# Side-chain changes in a nanobody against a DUF982 protein

The target was a DUF982 domain-containing protein from Rhizobiaceae, and the sequence used may represent a single domain of it. The site was a largely helical surface with adjoining loops, where hydrophobic side chains lay among polar and charged ones.

Target sequence: MKTFGFDKPDYFGAADLRICQSVFDIVASKAGVEPTSEEGERIAAIVVQLYRQGVKEPDRLRVLVESARGINIANAA

The binder was a nanobody (VHH) of 119 residues.

Starting sequence: EVQLVESGGGLVQPGRSLTLSCAASGFTVSDYWMGWYRQAPGKQRELVAAIYSIMKMYADSVKGRFTISRDNAKNSIYLQMNSLRPEDTALYYCARIDIIIDDDWRVYWGQGTQVTVSS

Structure prediction before any mutation:
């Protein structure tokens, strides 16, 4: 079994996974949402979508994910 | 002991599909980022797809064509590869990705399964 770091700034890699995981965990925990629930799926989709659109700074990503989630919850109510 | 066993590789024509499978043992796949790396001859190994919980991420080169999935009951992950192109030819590795804050990444992978896309 081989263990190496493969994070490179110019390519999709483990650093991107770290940022997305961190933001997802924070948002789901604060909202009391089970990660595998439908609500968790919506949060995960928003995180990945915004990240791919270029929102890669963790704090900004978190704020936008929380804002987008709040809008979606309000509309569903 | 962490073990990852890939299967499902083969020779296929361009535009066709192939499904790769990875059976994991020694850990629970749902607890970790799991992914697929590939390495073409003379090139660096690159991450093409990853899954954690319900979160899925893809390299731009495969987005819309490849789909990663997980079956927790079989402790396995899969890569559905559609619309295959010659440039997808590579040795494909199933991987467990240990994200270590402030340190290098640690990646565990198996021996790989060859995918060859050729006319």
């Amino acid at each position: 079994m081989k263990t190496f770091g493969f994070d490179k700034p110019d390519y999709f890699g483990a650093a991107d996974l770290r940022i997305c995981q961190s933001v997802f965990d924070i948002v789901a925990s604060k909202a009391g949402v089970e990660p595998t629930s439908e609500e968790g799926e919506r949060i995960a989709a928003i995180v990945v979508q915004l990240y791919r659109q270029g929102v890669k700074e963790p704090d900004r990503l978190r704020v936008l994910v929380e804002s987008a989630r709040g809008i979606n919850i309000a509309n569903a109510a | 002991e962490v073990q990852l066993v890939e299967s499902g590789g083969g020779l296929v024509q361009p535009g066709r599909s192939l499904t790769l499978s990875c059976a994991a043992s020694g850990f629970t796949v749902s607890d970790y980022w799991m992914g697929w790396y590939r390495q073409a001859p003379g090139k660096q190994r690159e991450l093409v797809a990853a899954i954690y919980s319900i979160m899925k991420m893809y390299a731009d080169s495969v987005k819309g064509r490849f789909t990663i999935s997980r079956d927790n009951a079989k402790n396995s992950i899969y890569l559905q590869m559609n619309s295959l192109r010659p440039e997808d030819t590579a040795l494909y590795y199933c991987a467990r990705i240990d994200i270590i804050i402030d340190d290098d990444w640690r990646v565990y992978w198996g021996q790989g399964t060859q995918v060859t896309v050729s006319s």

All structures and outcomes described here came from computational prediction rather than measurement, and real binding may differ. Residues are numbered sequentially along each chain, without an antibody numbering scheme. Each variant was made from the best design so far, called the incumbent, and compared with it.

In the starting model, binder W33, L47, A50, M57, I97 and I99 gathered around target L17. The binder's CDR2 loop also reached target F24, E41 and R52, while CDR3 met target R18 and the target's N-terminal stretch.

## D to E at position 104

The variant with D to E at position 104, in CDR3, was predicted to bind about as tightly as the incumbent. The aspartate had only grazed target G5, and the glutamate, with the same charge on a longer arm, found no lasting partner. The change was not kept.

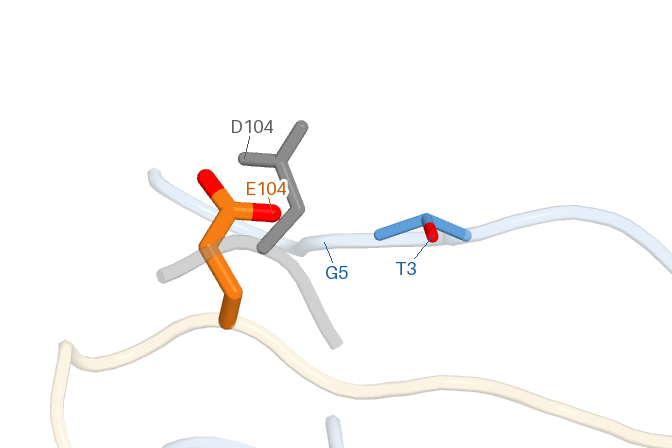
D to E at position 104 is shown near target T3 and G5, with the old side chain gray, the new one orange and target residues blue. The close-ups each come from a single predicted structure, whose polar contacts are dashed; some don't hold up in repeat predictions, and the text doesn't count them.

## I to L at position 97

With I to L at position 97, the design looked like a worse binder in the model. This CDR3 isoleucine had rested against target L17. Leucine is equally large but branches farther from the backbone, so shape may have mattered, although the variant could not be placed reliably enough to tell.

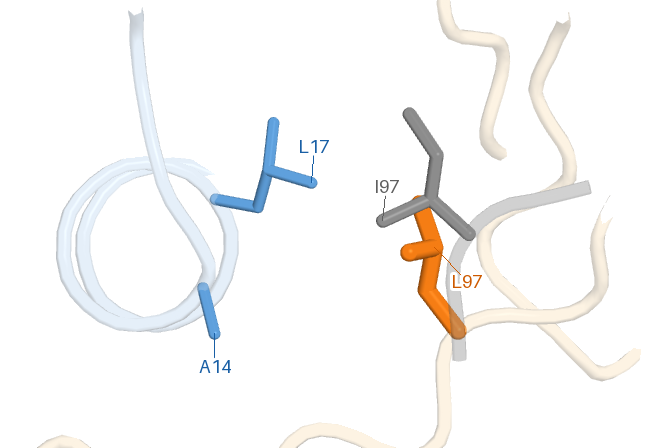
I to L at position 97 is shown with target A14 and L17.

## R to Q at position 106

The variant with R to Q at position 106 was computed to be about as good a binder as the incumbent. The CDR3 arginine had brushed target F4, and the neutral glutamine held no stable contact. Binder M57 gained packing against target V48, and binder I101 a backbone hydrogen bond to target R18, without a net benefit.

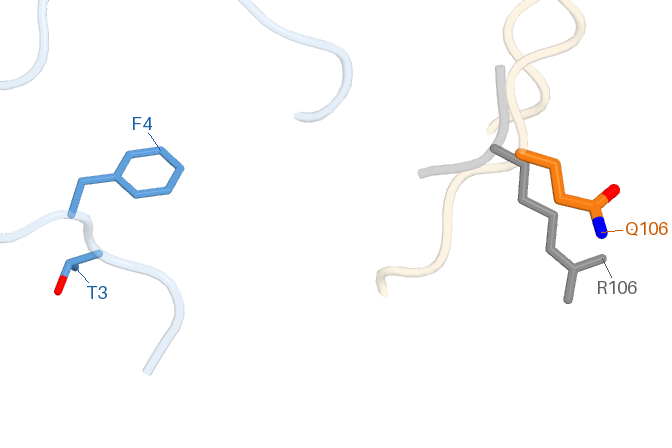
R to Q at position 106 is shown with target T3 and F4.

## V to I at position 107

As for V to I at position 107, predicted binding ended up about where it had been. The CDR3 valine had lain against target F6, whereas the larger isoleucine made no persistent contact. This suggested that the contact had contributed little.

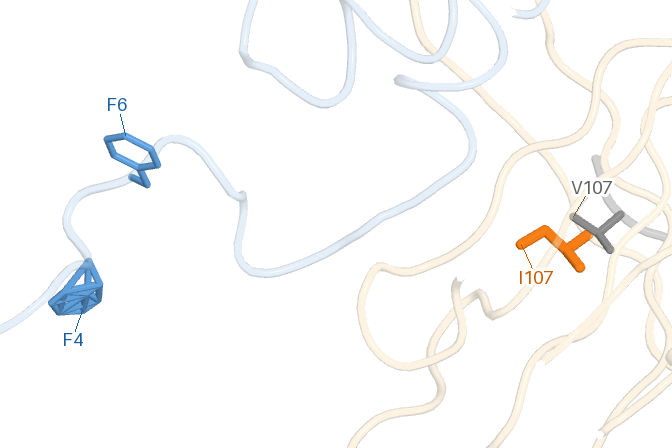
V to I at position 107 is shown with target F4 and F6.

## Y to M at position 58

The complex carrying Y to M at position 58 was predicted to be less tight than the incumbent's. This CDR2 tyrosine had made a backbone hydrogen bond to target R52, and the variant had no dependable binding geometry. Methionine could in principle make the same bond, so that contact did not explain the loss.

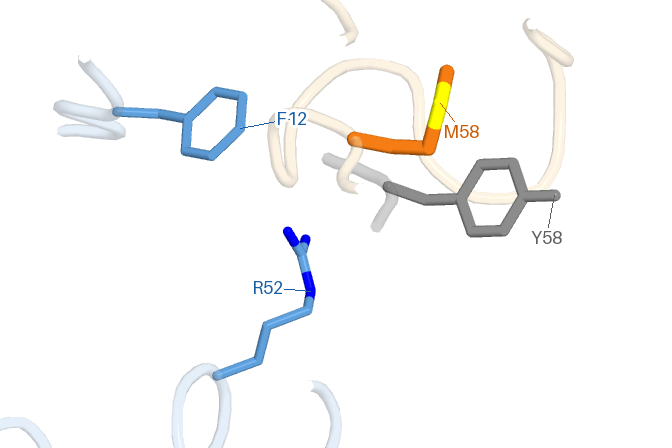
Y to M at position 58 is shown with target F12 and R52.

## R to S at position 106

The variant with R to S at position 106 looked neither better nor worse in the model. In place of the arginine's glancing contact with target F4, the small serine lay against target K2. Binder Q44 reached target K8, binder M57 reached target V48, and the backbones of binder V107 and target T3 formed a hydrogen bond. Extra contacts along the target's N-terminus apparently counted for little, and the starting design remained the incumbent.

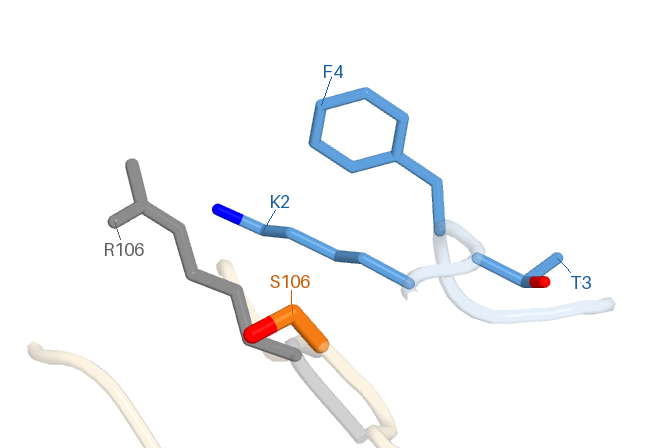
R to S at position 106 is shown with target K2, T3 and F4.

## A to L at position 50, Y to R at position 58 and R to N at position 106

Combining A to L at position 50, Y to R at position 58 and R to N at position 106 gave a worse predicted binder. Its position on the target was uncertain. Leucine may have crowded target L17, against which the small CDR2 alanine had fitted, and replacing binder Y58 had been costly once already. The separate effects could not be resolved.

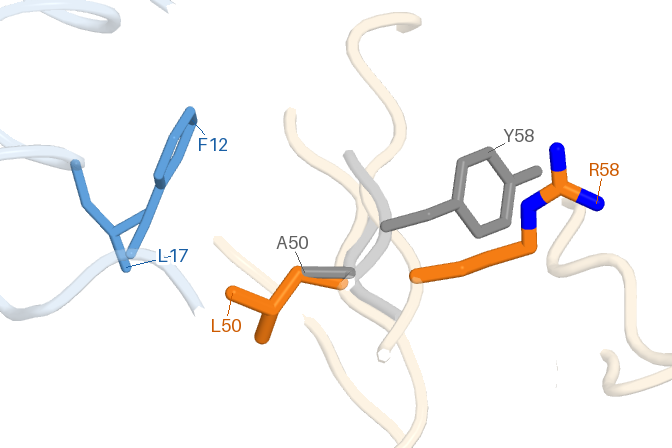
Y to R at position 58 and A to L at position 50 are shown with target F12 and L17.

## I to G at position 101

After I to G at position 101, in CDR3, the design was expected to bind better. Both residues only skimmed target R18, but the neighboring binder D102 gained a backbone hydrogen bond to that arginine. Glycine allows backbone angles that isoleucine resists, which may have let the loop settle around it. This variant became the incumbent.

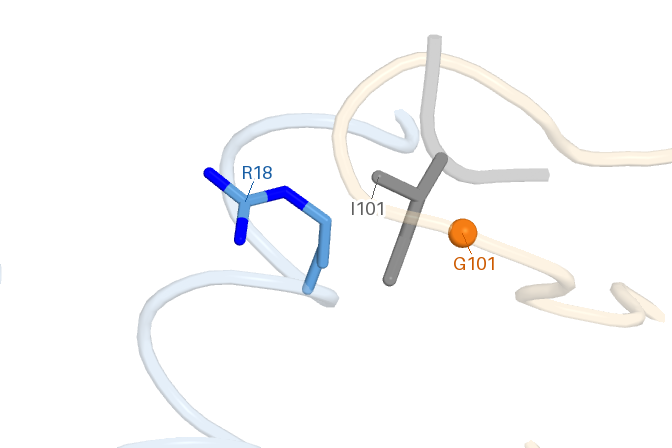
I to G at position 101 is shown with target R18.

## I to V at position 54

The variant with I to V at position 54 was predicted to bind far more tightly. The CDR2 isoleucine had contacted target E41 and A44, while valine sat against target T36 and E41. Valine keeps the branched, nonpolar character with one carbon fewer, and it plausibly fitted a confined space better. The change was carried forward.

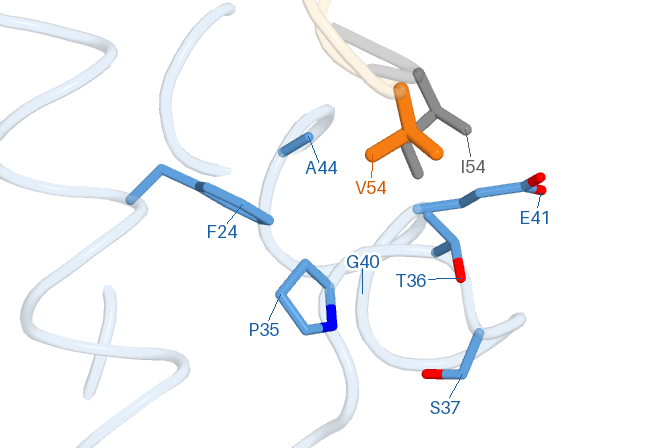
I to V at position 54 is shown among target residues including T36, E41 and A44.

## W to M at position 33, V to R at position 54 and D to Q at position 102

With W to M at position 33, V to R at position 54 and D to Q at position 102, the design looked like a far worse binder in the model. No trustworthy arrangement of the complex emerged. In CDR1, binder W33 had covered target L17 and Q21 and hydrogen-bonded to the latter. Binder V54 had fitted against target T36 and E41, and binder D102 had formed a salt bridge with target R18. Losing the ring, enlarging the valine or removing the negative charge could each have contributed.

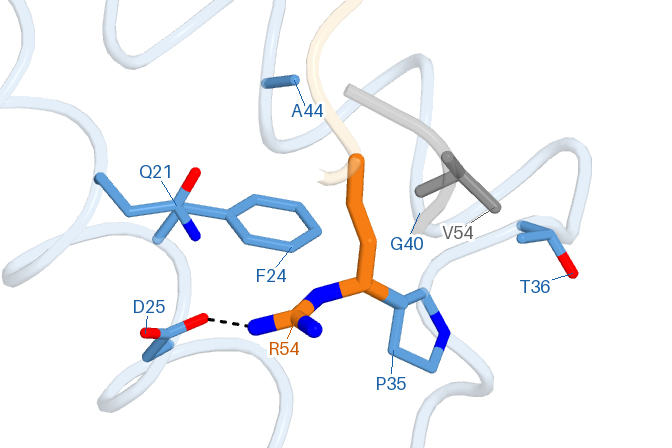
V to R at position 54 is shown among target residues including F24, P35 and T36.

## M to W at position 57

The variant with M to W at position 57 was computed to be a far worse binder. The flexible CDR2 methionine had nestled among target F12, D16, L17, C20 and V48. Tryptophan met only target F12 and R52, the binder shifted, and binder K63 lost its packing against target R52. The rigid double ring probably could not enter the space that methionine had filled.

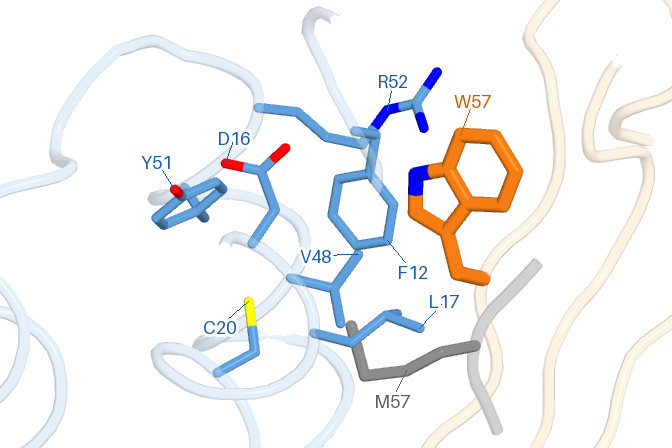
M to W at position 57 is shown among target residues including F12, L17, C20, V48 and R52.

## V to D at position 54

As for V to D at position 54, predicted binding ended up far weaker. Valine had touched target T36 and E41, whereas aspartate kept only the latter contact and set one negative charge beside another. Binder M57 lost target D16, and target R52 lost both its hydrogen bond with binder Y58 and its salt bridge with binder D60. Local repulsion seemed to have disturbed the wider interface.

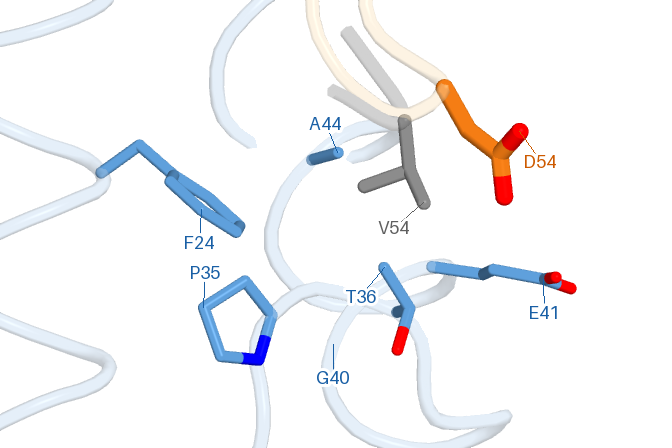
V to D at position 54 is shown among target residues including F24, T36 and E41.

## V to E at position 54

The complex carrying V to E at position 54 was predicted to be far less tight. Glutamate likewise gave up target T36 and placed its carboxylate near target E41. Binder M57 again lost target D16, although binder R106 picked up target M1. A longer side chain apparently offered no escape from the repulsion.

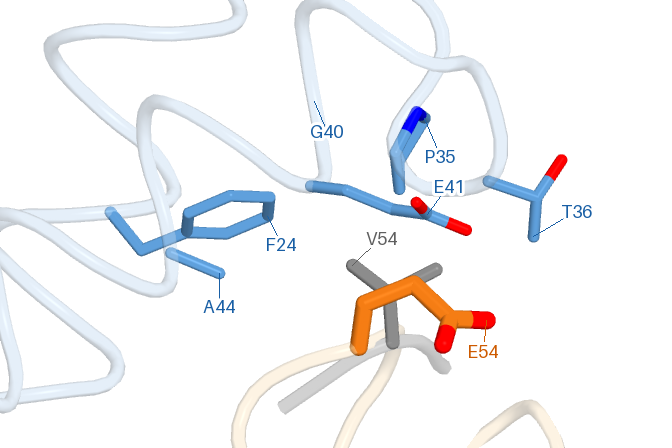
V to E at position 54 is shown among target residues including T36, G40 and E41.

## D to G at position 102

The variant with D to G at position 102 looked like a worse binder in the model. Glycine preserved the backbone hydrogen bond to target R18 but lost the aspartate's packing and salt bridge. Binder D104 gained a backbone hydrogen bond to the same arginine, while binder M57 lost target D16. In this version of CDR3, the added bond seemed a poor substitute for the acidic side chain.

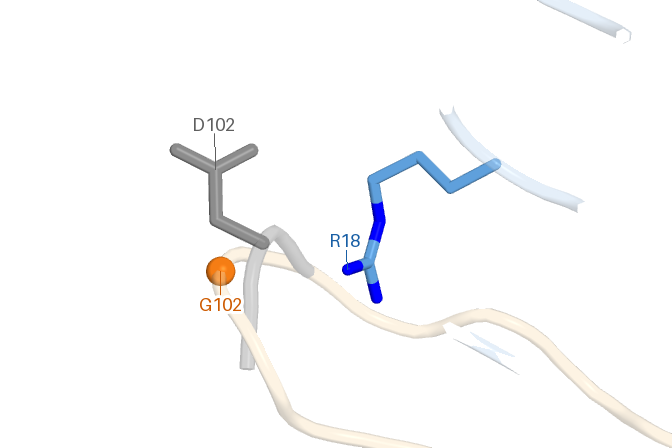
D to G at position 102 is shown with target R18.

## M to I at position 55

The variant with M to I at position 55, in CDR2, was computed to be a better binder. Methionine had extended to target C20, F24, A44, V47 and V48. The shorter, branched isoleucine lay against target Q21 and F24, and binder V54 now reached target F24 as well. Compact packing around that aromatic ring may have been worth more than methionine's longer reach. This variant became the incumbent.

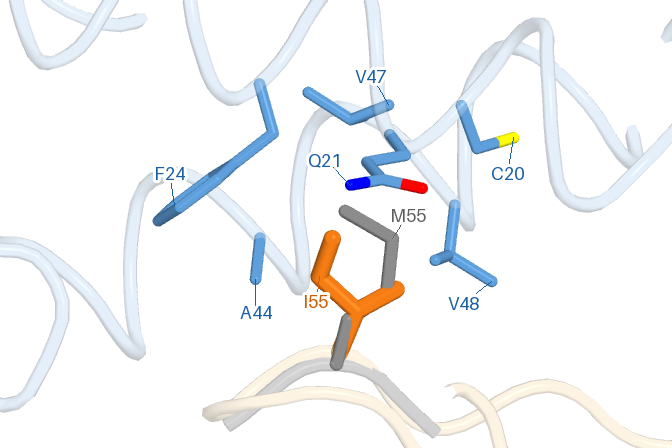
M to I at position 55 is shown with target C20, Q21, F24, A44, V47 and V48.

## V to I at position 54

After V to I at position 54, which restored the starting residue, the design was expected to bind far worse. Valine had contacted target F24, P35, T36 and E41. Isoleucine exchanged the target loop residues P35 and T36 for the helical G40 and A44, and the binder moved on the target. As in the earlier comparison, the extra carbon appeared to be too much.

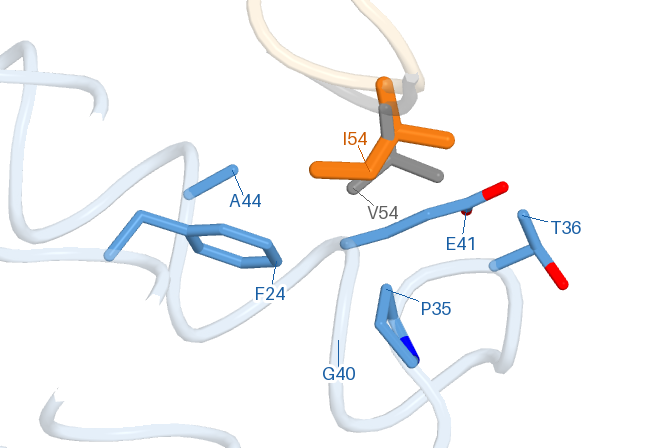
V to I at position 54 is shown with target F24, P35, T36, G40, E41 and A44.

## A to F at position 50, S to F at position 53 and D to N at position 102

The variant with A to F at position 50, S to F at position 53 and D to N at position 102 was predicted to bind far less tightly. Large rings replaced an alanine that had abutted target L17 and a serine at the fringe of target P35 and T36. Asparagine removed the charge that had paired with target R18. Crowding and the lost salt bridge were both plausible causes, but the modelled complex was too uncertain to distinguish them.

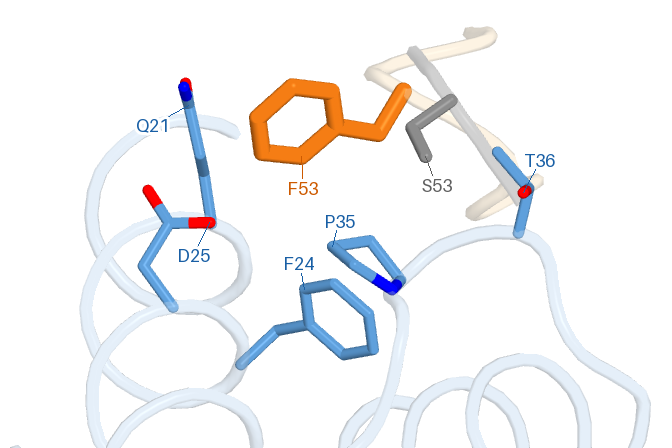
S to F at position 53 is shown near target Q21, F24, D25, P35 and T36, with the variant laid onto the earlier design's pose.

## I to L at position 99, W to E at position 105 and R to K at position 106

With I to L at position 99, W to E at position 105 and R to K at position 106, all in CDR3, the design looked like a better binder in the model. Binder L99 contacted target A14 and R18, where isoleucine had contacted target L17 and R18. Binder E105 kept the tryptophan's contact with target A14 but not with target F4, and neither residue at position 106 had a stable partner.

Binder G101 and D104 gained backbone hydrogen bonds to target R18, while binder D102 lost its salt bridge. The loop seemed to have found another way to hold the arginine, although no single change could be credited. All three were carried forward.

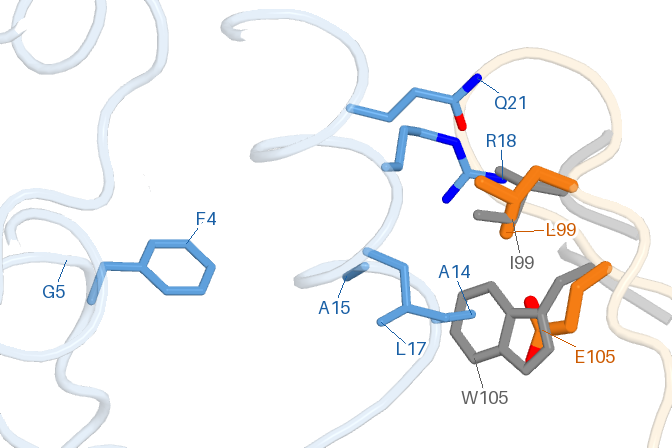
I to L at position 99 and W to E at position 105 are shown among target residues including F4, A14, L17 and R18.

## A to L at position 50, Y to G at position 52 and M to E at position 57

Combining A to L at position 50, Y to G at position 52 and M to E at position 57 gave a far worse predicted binder. The model could not settle on a placement, so the reasons remained inferences. Leucine added bulk beside target L17, glycine removed the ring that had lain against target Q21, and glutamate brought a negative charge to a mostly hydrophobic recess bordered by target D16.

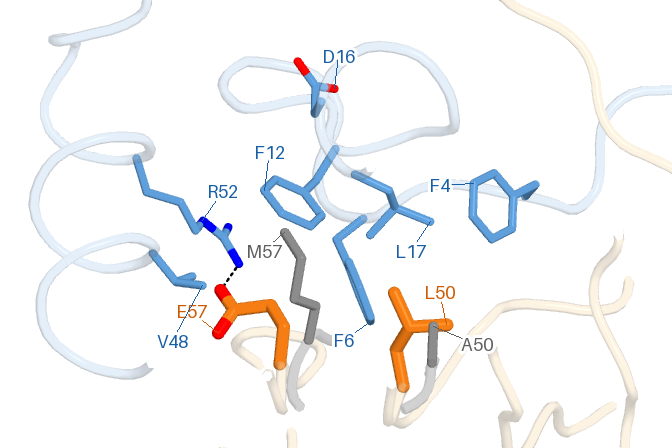
M to E at position 57 and A to L at position 50 are shown among target residues including F12, D16, L17 and V48.

## The final design and what the target favored

The best design carried I to V at position 54, M to I at position 55, I to L at position 99, I to G at position 101, W to E at position 105 and R to K at position 106. It was predicted to bind far better than the starting design, and its interface was modelled with confidence.

Final sequence: EVQLVESGGGLVQPGRSLTLSCAASGFTVSDYWMGWYRQAPGKQRELVAAIYSVIKMYADSVKGRFTISRDNAKNSIYLQMNSLRPEDTALYYCARIDLIGDDDEKVYWGQGTQVTVSS

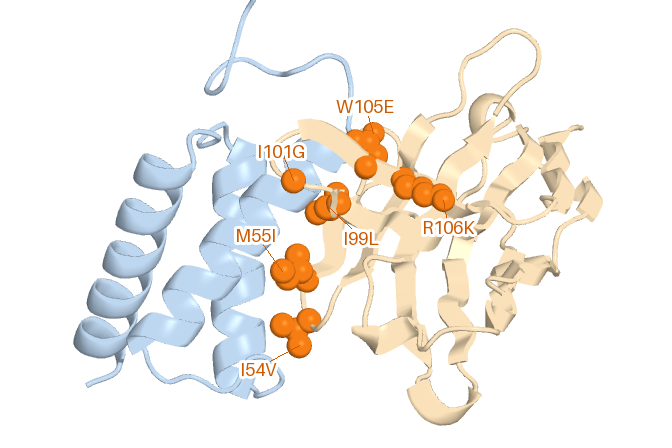
The whole final complex is shown with the target pale blue, the binder pale orange and the side chains that differ from the start as orange spheres.

The predictions favored a hydrophobic enclosure for target L17, built from binder W33, L47, A50, M57 and I97. Within it, flexible methionine was preferred to tryptophan at position 57, and isoleucine to leucine at position 97. Beside target F24, they favored compact, branched side chains: valine at position 54 and isoleucine at position 55. Binder W33 and Y52 covered target Q21, while binder Y58 and D60 held target R52. Around target R18, they favored glycine at position 101 and a CDR3 able to make backbone hydrogen bonds. Aspartate outperformed glycine at position 102, although its salt bridge was absent from the final model.

The predictions argued most strongly against an acid or the larger isoleucine at position 54 and against tryptophan at position 57, and they also disfavored methionine at position 58. Bulk at position 50 and removal of the rings at positions 33 and 52 accompanied losses, but were tested only alongside other changes. Single changes at positions 104, 106 and 107, near the target's N-terminal stretch, made little difference to predicted binding.